Nanobody edits against the Flavobacterium UvrABC ATPase subunit

The target is the ATPase subunit of excinuclease UvrABC from Flavobacterium; the sequence shown may be only one domain of it.

Target sequence: MVELIDFLQGRRISILTPKLKSFSGDLKKVSQEIEDYGFFKLRINGKMIDVDQINTIKTNSNFVFDIDVVIDRLTLNKDNNIISQFLKSLSIALRHGDGSKIVVFLDFDTKEEFRFQMSEDILKNIQL

Starting nanobody, numbered sequentially along the chain: QVQLVESGGGLVQAGGSLRLSCTASGRTFSEFQMAWFRQAPGKERDRVSAISARDGNTWYHDSVKGRFTISRDNAKNTVYLQMNSLKPEDTAVYYCAALELLTEDEVEFLDYWGQGTQVTVSS

A model of the two together, with the target as the first chain:
Amino acid sequence: MVELIDFLQGRRISILTPKLKSFSGDLKKVSQEIEDYGFFKLRINGKMIDVDQINTIKTNSNFVFDIDVVIDRLTLNKDNNIISQFLKSLSIALRHGDGSKIVVFLDFDTKEEFRFQMSEDILKNIQL
Amino acid sequence: QVQLVESGGGLVQAGGSLRLSCTASGRTFSEFQMAWFRQAPGKERDRVSAISARDGNTWYHDSVKGRFTISRDNAKNTVYLQMNSLKPEDTAVYYCAALELLTEDEVEFLDYWGQGTQVTVSS
């Protein structure tokens, strides 16, 4: 946990969780289910899309979809309130993910993407 | 405008291998999902394989898993389909497709297609 926080320290990040990989089913149905859980933004095939925009498009059955749910955005620092928000967002990401325990951090300023598989020790820390 | 040109098709005996290539022109395709489709006579066109633009994530139809491998070389604007252990039921016209997701004003799914290359697998 300390290594992850130190690595992300000072970054403006989006926290995403992989939900579906190479999905070839009904995109509108899946996005509605995600909205019902209270999420309003997805990353689909690498593009940030608001869930309500999906309802207005013509779907294309030729596509497969990599779907990540955007969980939170924050500037990470060592303030106790920020660390608490970060840990809560990690817990939410793991609850709504695909079971792989991967959480994605996207640096808003550098556009760098970091994919971390949460270890057993990290998982114990975020369940407090 | 994106133009896709397939190559590498032909006649091969069952158990053999072919490597299909598809080269894009007009735009760099590093932002496209690339895919291979096939259509046998009298059948609907089916997706065979796809490869993501960003993460290298791949998808395979169950009938080709373990036998076919999709890969891409973004520097050459080229996607490949390595086809091993070919079977007569793999006989089809194989199409390359580029799939673009636009998000600026409206969300839009655009697809671009090659002319196809024939693959024939003899018994």
């Amino acid at each position: 946990m300390v290594e992850l926080i130190d690595f992300l320290q000072g970054r403006r990040i989006s926290i995403l969780t992989p939900k579906l990989k190479s999905f070839s089913g009904d995109l509108k149905k899946v996005s509605q289910e995600i909205e019902d859980y209270g999420f309003f933004k997805l990353r689909i095939n690498g593009k940030m899309i608001d869930v309500d925009q999906i309802n207005t498009i013509k779907t294309n059955s030729n596509f497969v979809f990599d779907i990540d749910v955007v969980i939170d955005r924050l500037t990470l620092n060592k303030d106790n309130n920020i660390i608490s928000q970060f840990l809560k967002s990690l817990s939410i990401a793991l609850r709504h993910g695909d079971g792989s325990k991967i959480v994605v951090f996207l640096d808003f300023d550098t556009k760098e993407e970091f994919r971390f598989q949460m270890s057993e020790d990290i998982l114990k820390n975020i369940q407090l | 405008q994106v133009q896709l040109v397939e190559s590498g098709g032909g006649l091969v005996q069952a158990g053999g291998s072919l490597r299909l290539s598809c080269t894009a022109s007009g735009r760099t395709f590093s932002e496209f999902q690339m895919a291979w489709f096939r259509q046998a006579p009298g059948k609907e066109r089916d997706r065979v394989s796809a490869i993501s633009a960003r993460d290298g994530n791949t998808w395979y139809h169950d009938s080709v898993k373990g036998r076919f491998t999709i890969s891409r070389d973004n520097a050459k604007n080229t996607v490949y389909l390595q086809m091993n252990s070919l079977k007569p039921e793999d006989t089809a016209v194989y199409y390359c497709a580029a799939l673009e997701l636009l998000t600026e004003d409206e969300v839009e799914f655009l697809d671009y297609w090659g002319q196809g290359t024939q693959v024939t697998v003899s018994s």

The structures came from computation, and so did every change in binding reported here; none of it was measured.

1. Mutant 1 carried T58S + V107G and was a far poorer predicted binder than the starting design, which stayed the running best. In that design the backbone of T58, in CDR2, hydrogen-bonded to the target's S22, while V107, in CDR3, lay against the target's I49, Q53 and I57. The model could not place either new residue reliably. Glycine has no side chain to replace valine's hydrophobic contacts, which may have contributed, but the two edits were not tried apart.

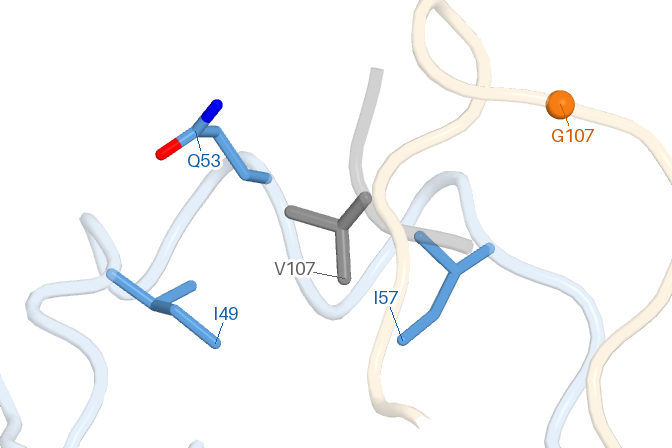
V107G, laid onto the earlier design's pose, with the old side chain in gray, the new one in orange and the target's I49, Q53 and I57 in blue. In every panel, a dashed line is a polar contact in that particular model; the discussion ignores those that don't recur across predictions.

2. Mutant 2 tested L99N, and the modelled interface deteriorated badly, so the starting design was kept. L99 sits in CDR3, where its side chain rested on the target's N62 and F63. With asparagine there, the prediction gave no dependable placement, so no replacement contacts could be read. A likely reason is polarity: asparagine is a poor substitute for leucine beside the aromatic ring of F63.

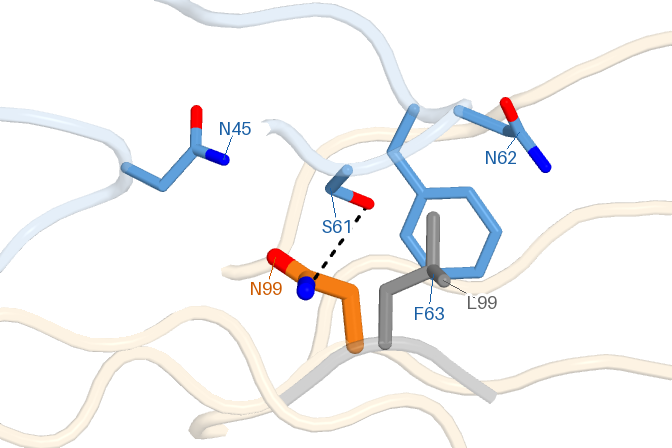
L99N, with the target's N45, S61, N62 and F63.

3. Mutant 3 tested L101I, and predicted binding was stronger; it became the running best. L101, in CDR3, had touched the target's I44, K47 and I49, whereas I101 kept only K47. Elsewhere, the binder's A35 gained contact with F63, T103 lost K47 and F109 lost N60. The edit swapped one hydrophobic side chain for another of the same size, and the contact list, shorter overall, does not explain the gain.

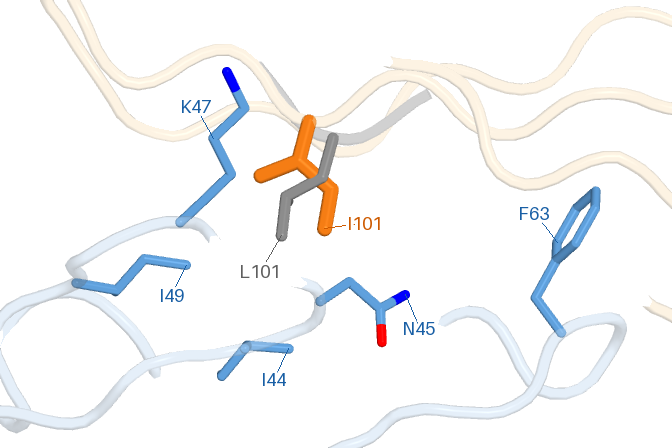
L101I, with the target's I44, N45, K47, I49 and F63.

4. Mutant 4 added A97E to the running best and was strongly disfavored by the calculation, so the edit was dropped. A97 is a small CDR3 residue that had been in contact with the target's F63. Once it was glutamate, the model no longer settled on a trustworthy arrangement. Glutamate is both larger than alanine and negatively charged, and probably suited the space beside an aromatic ring poorly.

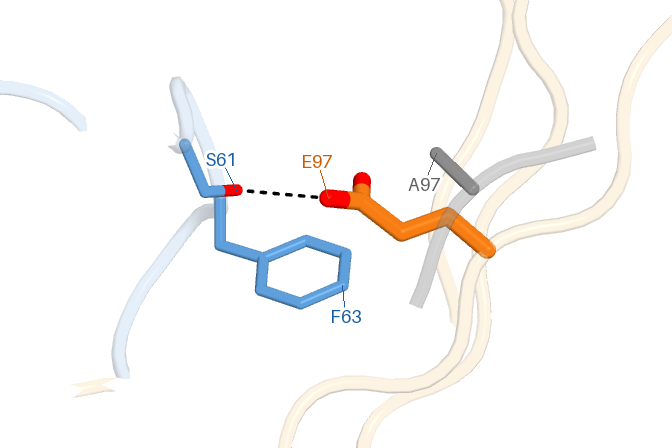
A97E, with the target's S61 and F63.

5. Mutant 5 combined R54V + F109L and came out level with the running best, which was left unchanged. R54, in CDR2, had formed a salt bridge with the target's E113 while sitting near two like charges, R43 and R115; V54 touched N45 instead. F109, in CDR3, had contacted L27, I49, I57 and F65, of which L109 kept I57 and F65. The binder's R47 also lost a hydrogen bond to the backbone of S61. Losing the salt bridge may have been offset by relief from the nearby like charges, but the separate effects of the two edits are unknown.

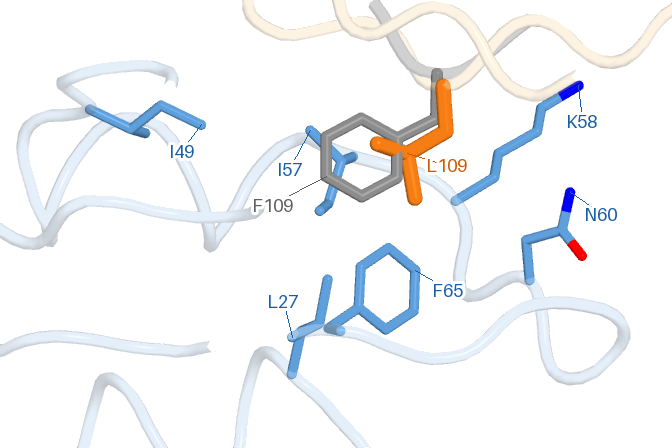
F109L, with the target's L27, I49, I57, K58, N60 and F65.

6. Mutant 6 tested I101T, and predicted binding was weaker, so I101 was retained. Both side chains touched the target's K47. Around them, Q33 gained contact with V64, N57 gained a hydrogen bond to D66, and R47 exchanged contact with V64 for contact with N62. These shifts do not account for the loss. Threonine is more polar than isoleucine, which may have mattered at this CDR3 position.

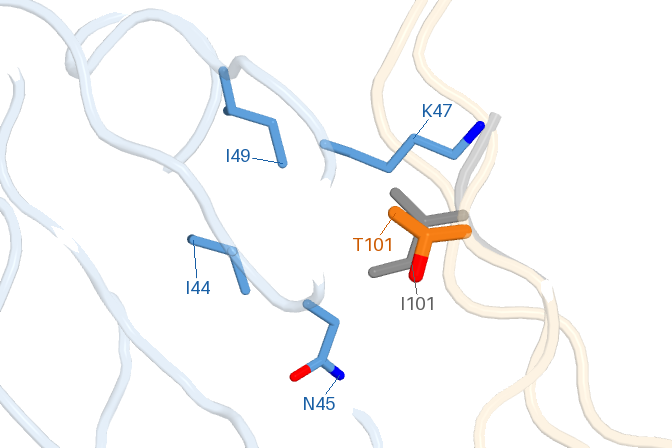
I101T, with the target's I44, N45, K47 and I49.

7. Mutant 7 tested T103V, and the modelled interface neither improved nor deteriorated to speak of; the running best stood. This CDR3 residue contacted the target's I49 before and after the edit. F109 picked up S61, while R47 lost its hydrogen bond to the S61 backbone and W113 lost N62. Threonine and valine are close in size, which may be why the exchange was nearly neutral.

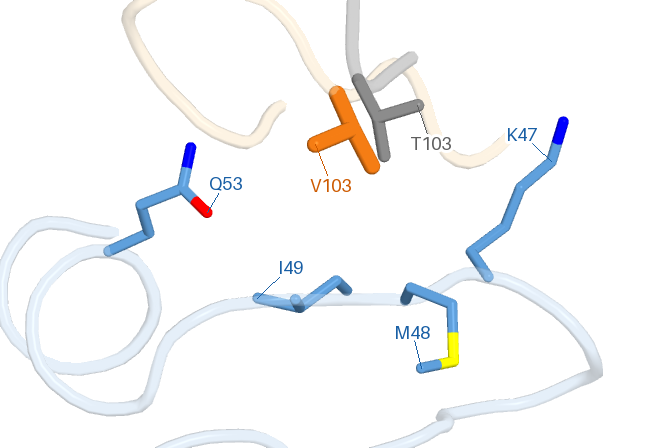
T103V, with the target's K47, M48, I49 and Q53.

8. Mutant 8 tested Q33W and was a far poorer predicted binder, leaving the running best in place. Q33, in CDR1, had touched the target's F63 and used its side chain to hydrogen-bond to the backbone of V64. No reliable position was found for W33. Tryptophan lacks glutamine's amide group, so loss of that polar contact is a plausible cause.

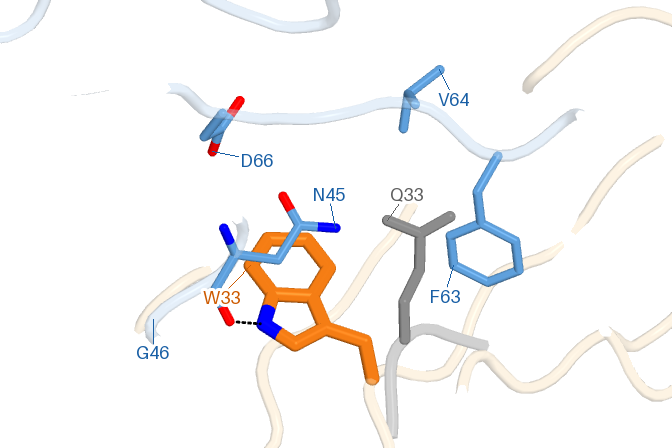
Q33W, with the target's N45, G46, F63, V64 and D66.

9. Mutant 9 tested F109W, and predicted binding was much weaker; F109 was kept. This CDR3 phenylalanine had sat among the target's L27, I49, I57 and F65, a largely hydrophobic group. The modelled tryptophan had no well-supported placement there. It is aromatic too, but larger, so lack of room is one possible explanation.

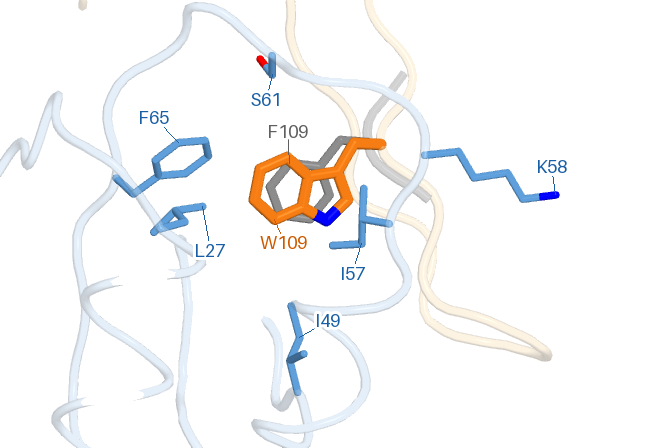
F109W, with the target's L27, I49, I57, K58, S61 and F65.

10. Mutant 10 paired A98S + F109N and was heavily disfavored by the calculation, so neither edit was carried forward. A98, in CDR3, had only grazed the target's F63, while F109 had its contacts with L27, I49, I57 and F65. Neither replacement was positioned with confidence. Asparagine is polar and would be expected to suit that hydrophobic group badly, though the pair leaves the share of each edit open.

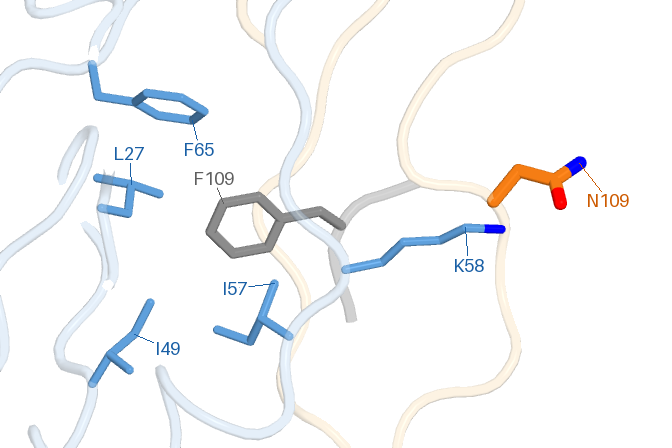
F109N, laid onto the earlier design's pose, with the target's L27, I49, I57, K58 and F65.

11. Mutant 11 paired A50K + F109Y, and its modelled interface was far worse than that of the running best, which stayed as it was. A50, in CDR2, had been at the fringe of contact with the target's V64; F109 again started from L27, I49, I57 and F65. The model was unsure where both new residues belonged. Lysine brings length and charge, and tyrosine brings a polar hydroxyl, to mainly hydrophobic surroundings. Either could have hurt, and the result does not say which did.

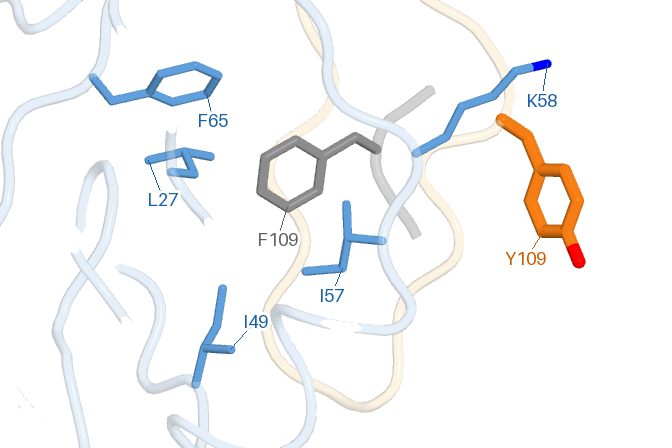
F109Y, laid onto the earlier design's pose, with the target's L27, I49, I57, K58 and F65.

12. Mutant 12 joined S52T + E100D and was a far better predicted binder; both edits passed into the new running best. S52, in CDR2, had come only marginally near the target's D66, whereas T52 contacted it and formed a hydrogen bond. E100, in CDR3, had no steady contact, and D100 made only slight ones with K47 and F63. Nearby, A50 gained V64, R47 gained a hydrogen bond to the backbone of F63, and Q33 moved from F63 to V64; A35 and A97 lost F63. The new polar contact with D66 may have helped, but the edits were never separated.

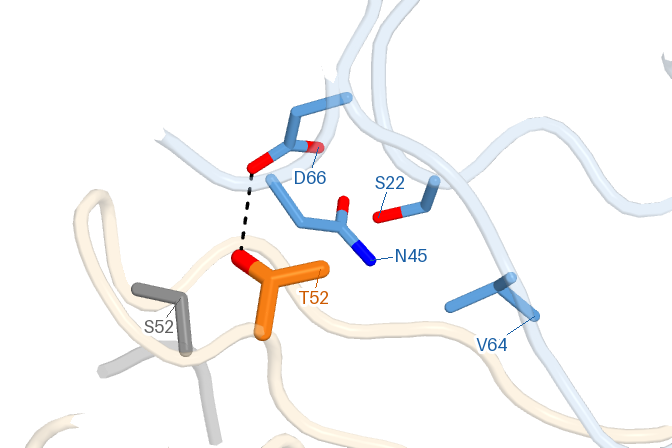
S52T, with the target's S22, N45, V64 and D66.

13. Mutant 13 combined A50W + W59V, and predicted binding was far weaker, so both CDR2 positions stayed unedited. A50 had touched the target's V64; W50 reached F63 and V64 and hydrogen-bonded to the backbone of N62. W59 had lain against S24 and V64, but V59 only skimmed S22. Q33 and A97 gained F63, and L99 gained F65. R47, however, lost its hydrogen bonds to the backbones of N62 and F63 and its contact with V64. The much larger side chain at position 50 may have disturbed R47, though the joint test cannot confirm it.

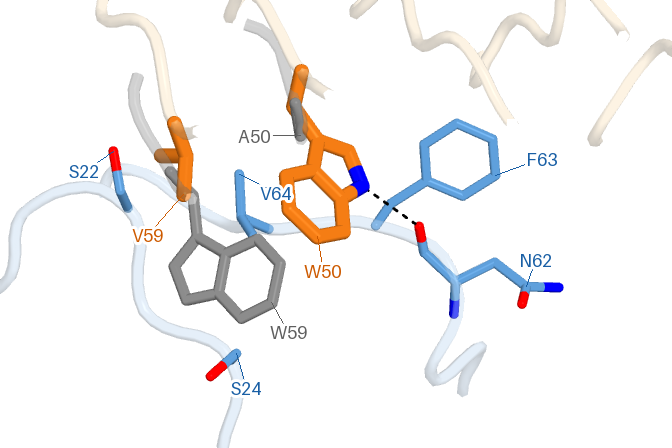
A50W + W59V, with the target's S22, S24, N62, F63 and V64.

14. Mutant 14 tested Q33K and fell far behind the running best in predicted binding, so glutamine remained. At this point Q33 contacted the target's V64 and hydrogen-bonded to its backbone. K33 could not be located with any certainty. Lysine, like tryptophan before it, lacks the amide group of glutamine, and that shared loss may explain both results.

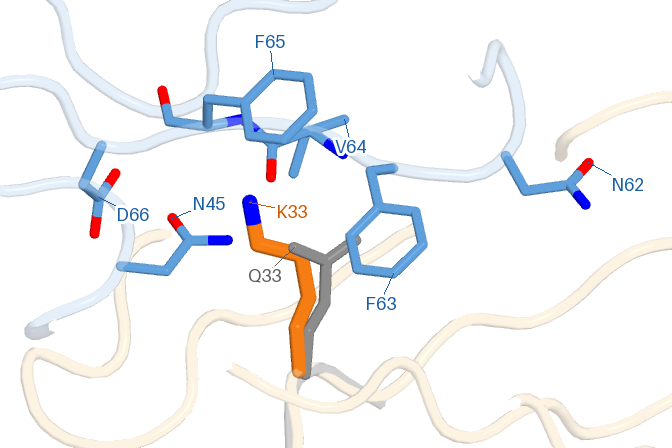
Q33K, laid onto the earlier design's pose, with the target's N45, N62, F63, V64, F65 and D66.

15. Mutant 15 tested A53P, and the modelled interface improved, making this the running best. A53, in CDR2, had no lasting contact with the target; P53 touched N45. Q33 also regained F63, while I101 gave up N45. Proline's larger side chain could account for the added contact at position 53, although so small a change in contacts does not fully explain the gain.

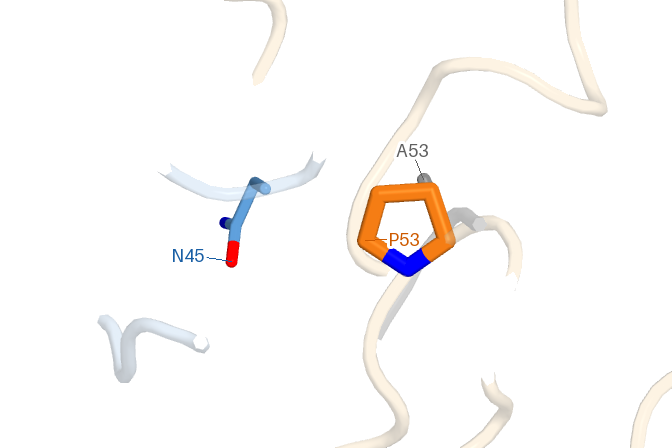
A53P, with the target's N45.

16. Mutant 16 tested D105G, and the calculation showed no meaningful difference, so the running best was not replaced. D105 lies in CDR3 at the margin of the interface, with only a faint contact to the target's Q53, and G105 kept the same faint contact. With so little contact at stake, a near-neutral result is unsurprising.

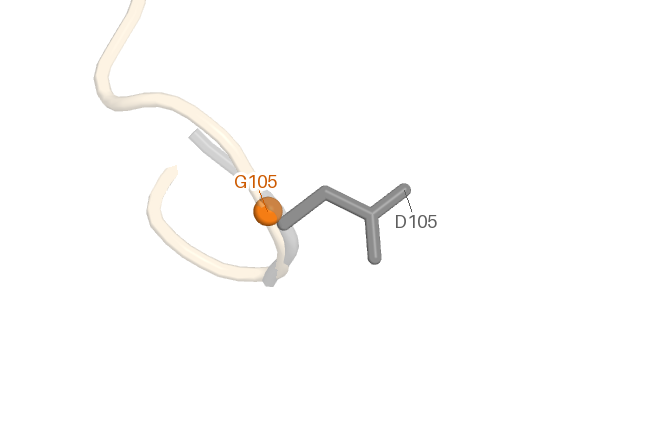
D105G, with no target residue close enough to be drawn.

17. Mutant 17 tested D55Y and was predicted to bind about as well as the running best, which remained in place. D55, in CDR2, had formed a salt bridge with the target's R115 but sat near a like charge, D66. Y55 instead contacted R115 and hydrogen-bonded to R43, E113 and R115. These polar contacts may have made up for the lost salt bridge.

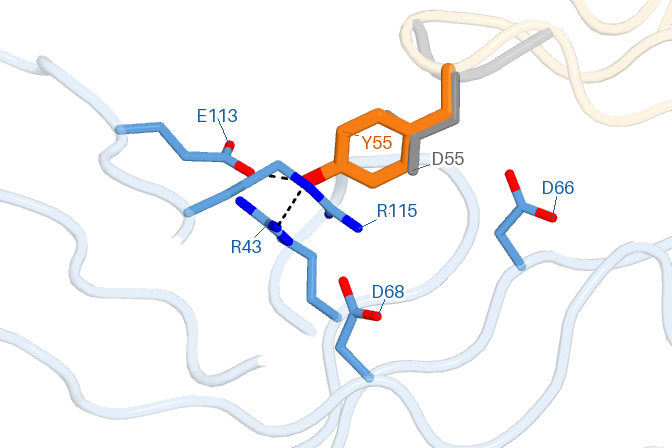
D55Y, with the target's R43, D66, D68, E113 and R115.

The overall best was mutant 15, which differs from the starting nanobody by S52T + A53P + E100D + L101I. Its predicted binding was far stronger than the start's, and its interface was modelled with confidence, but whether it binds is unknown.

Final nanobody: QVQLVESGGGLVQAGGSLRLSCTASGRTFSEFQMAWFRQAPGKERDRVSAITPRDGNTWYHDSVKGRFTISRDNAKNTVYLQMNSLKPEDTAVYYCAALDILTEDEVEFLDYWGQGTQVTVSS

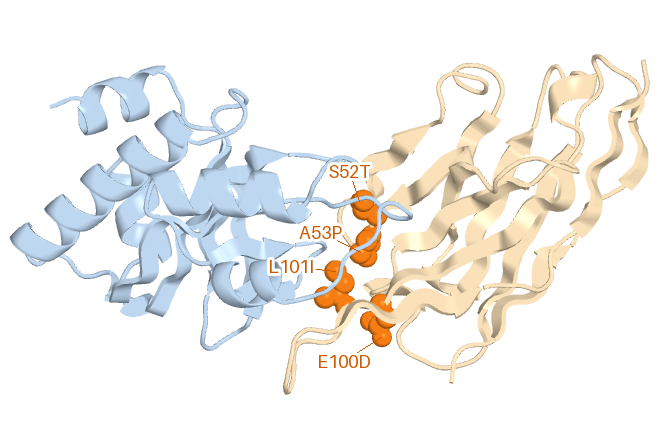
The whole final complex, with the target in pale blue, the binder in pale orange and the side chains that differ from the start as orange spheres.

What the predictions favor against this target is a hydrophobic CDR3 flanked by well-placed polar contacts. F109 faces L27, I57 and F65 and is best left as phenylalanine: tryptophan was far worse alone, and asparagine and tyrosine failed in pairs. Leucine was tolerated alongside R54V. L99 should stay hydrophobic against F63, and position 101 favors isoleucine over leucine or threonine. V107 also has hydrophobic contacts, but its only test was shared with T58S. Small A97 should not become glutamate.

Near N62, F63 and V64, glutamine at position 33 is strongly favored over tryptophan or lysine. R47 reaches the backbone of this stretch, so edits that might disturb it deserve caution. A50 is best kept small, although both larger replacements were tested with a second edit. In CDR2, threonine at 52 suits D66 and proline at 53 suits N45; the first arrived with E100D, so its own share is uncertain.

Charge needs a lighter touch. E31 pairs with K47 but was never varied. R54 pairs with E113 and D55 with R115, yet R54V, tested with F109L, and D55Y were both about neutral, so neither salt bridge looks indispensable. T103 and D105 also tolerated the edits tried. The main things to avoid are polar or oversized side chains in the hydrophobic CDR3 contacts, and the loss of glutamine at position 33.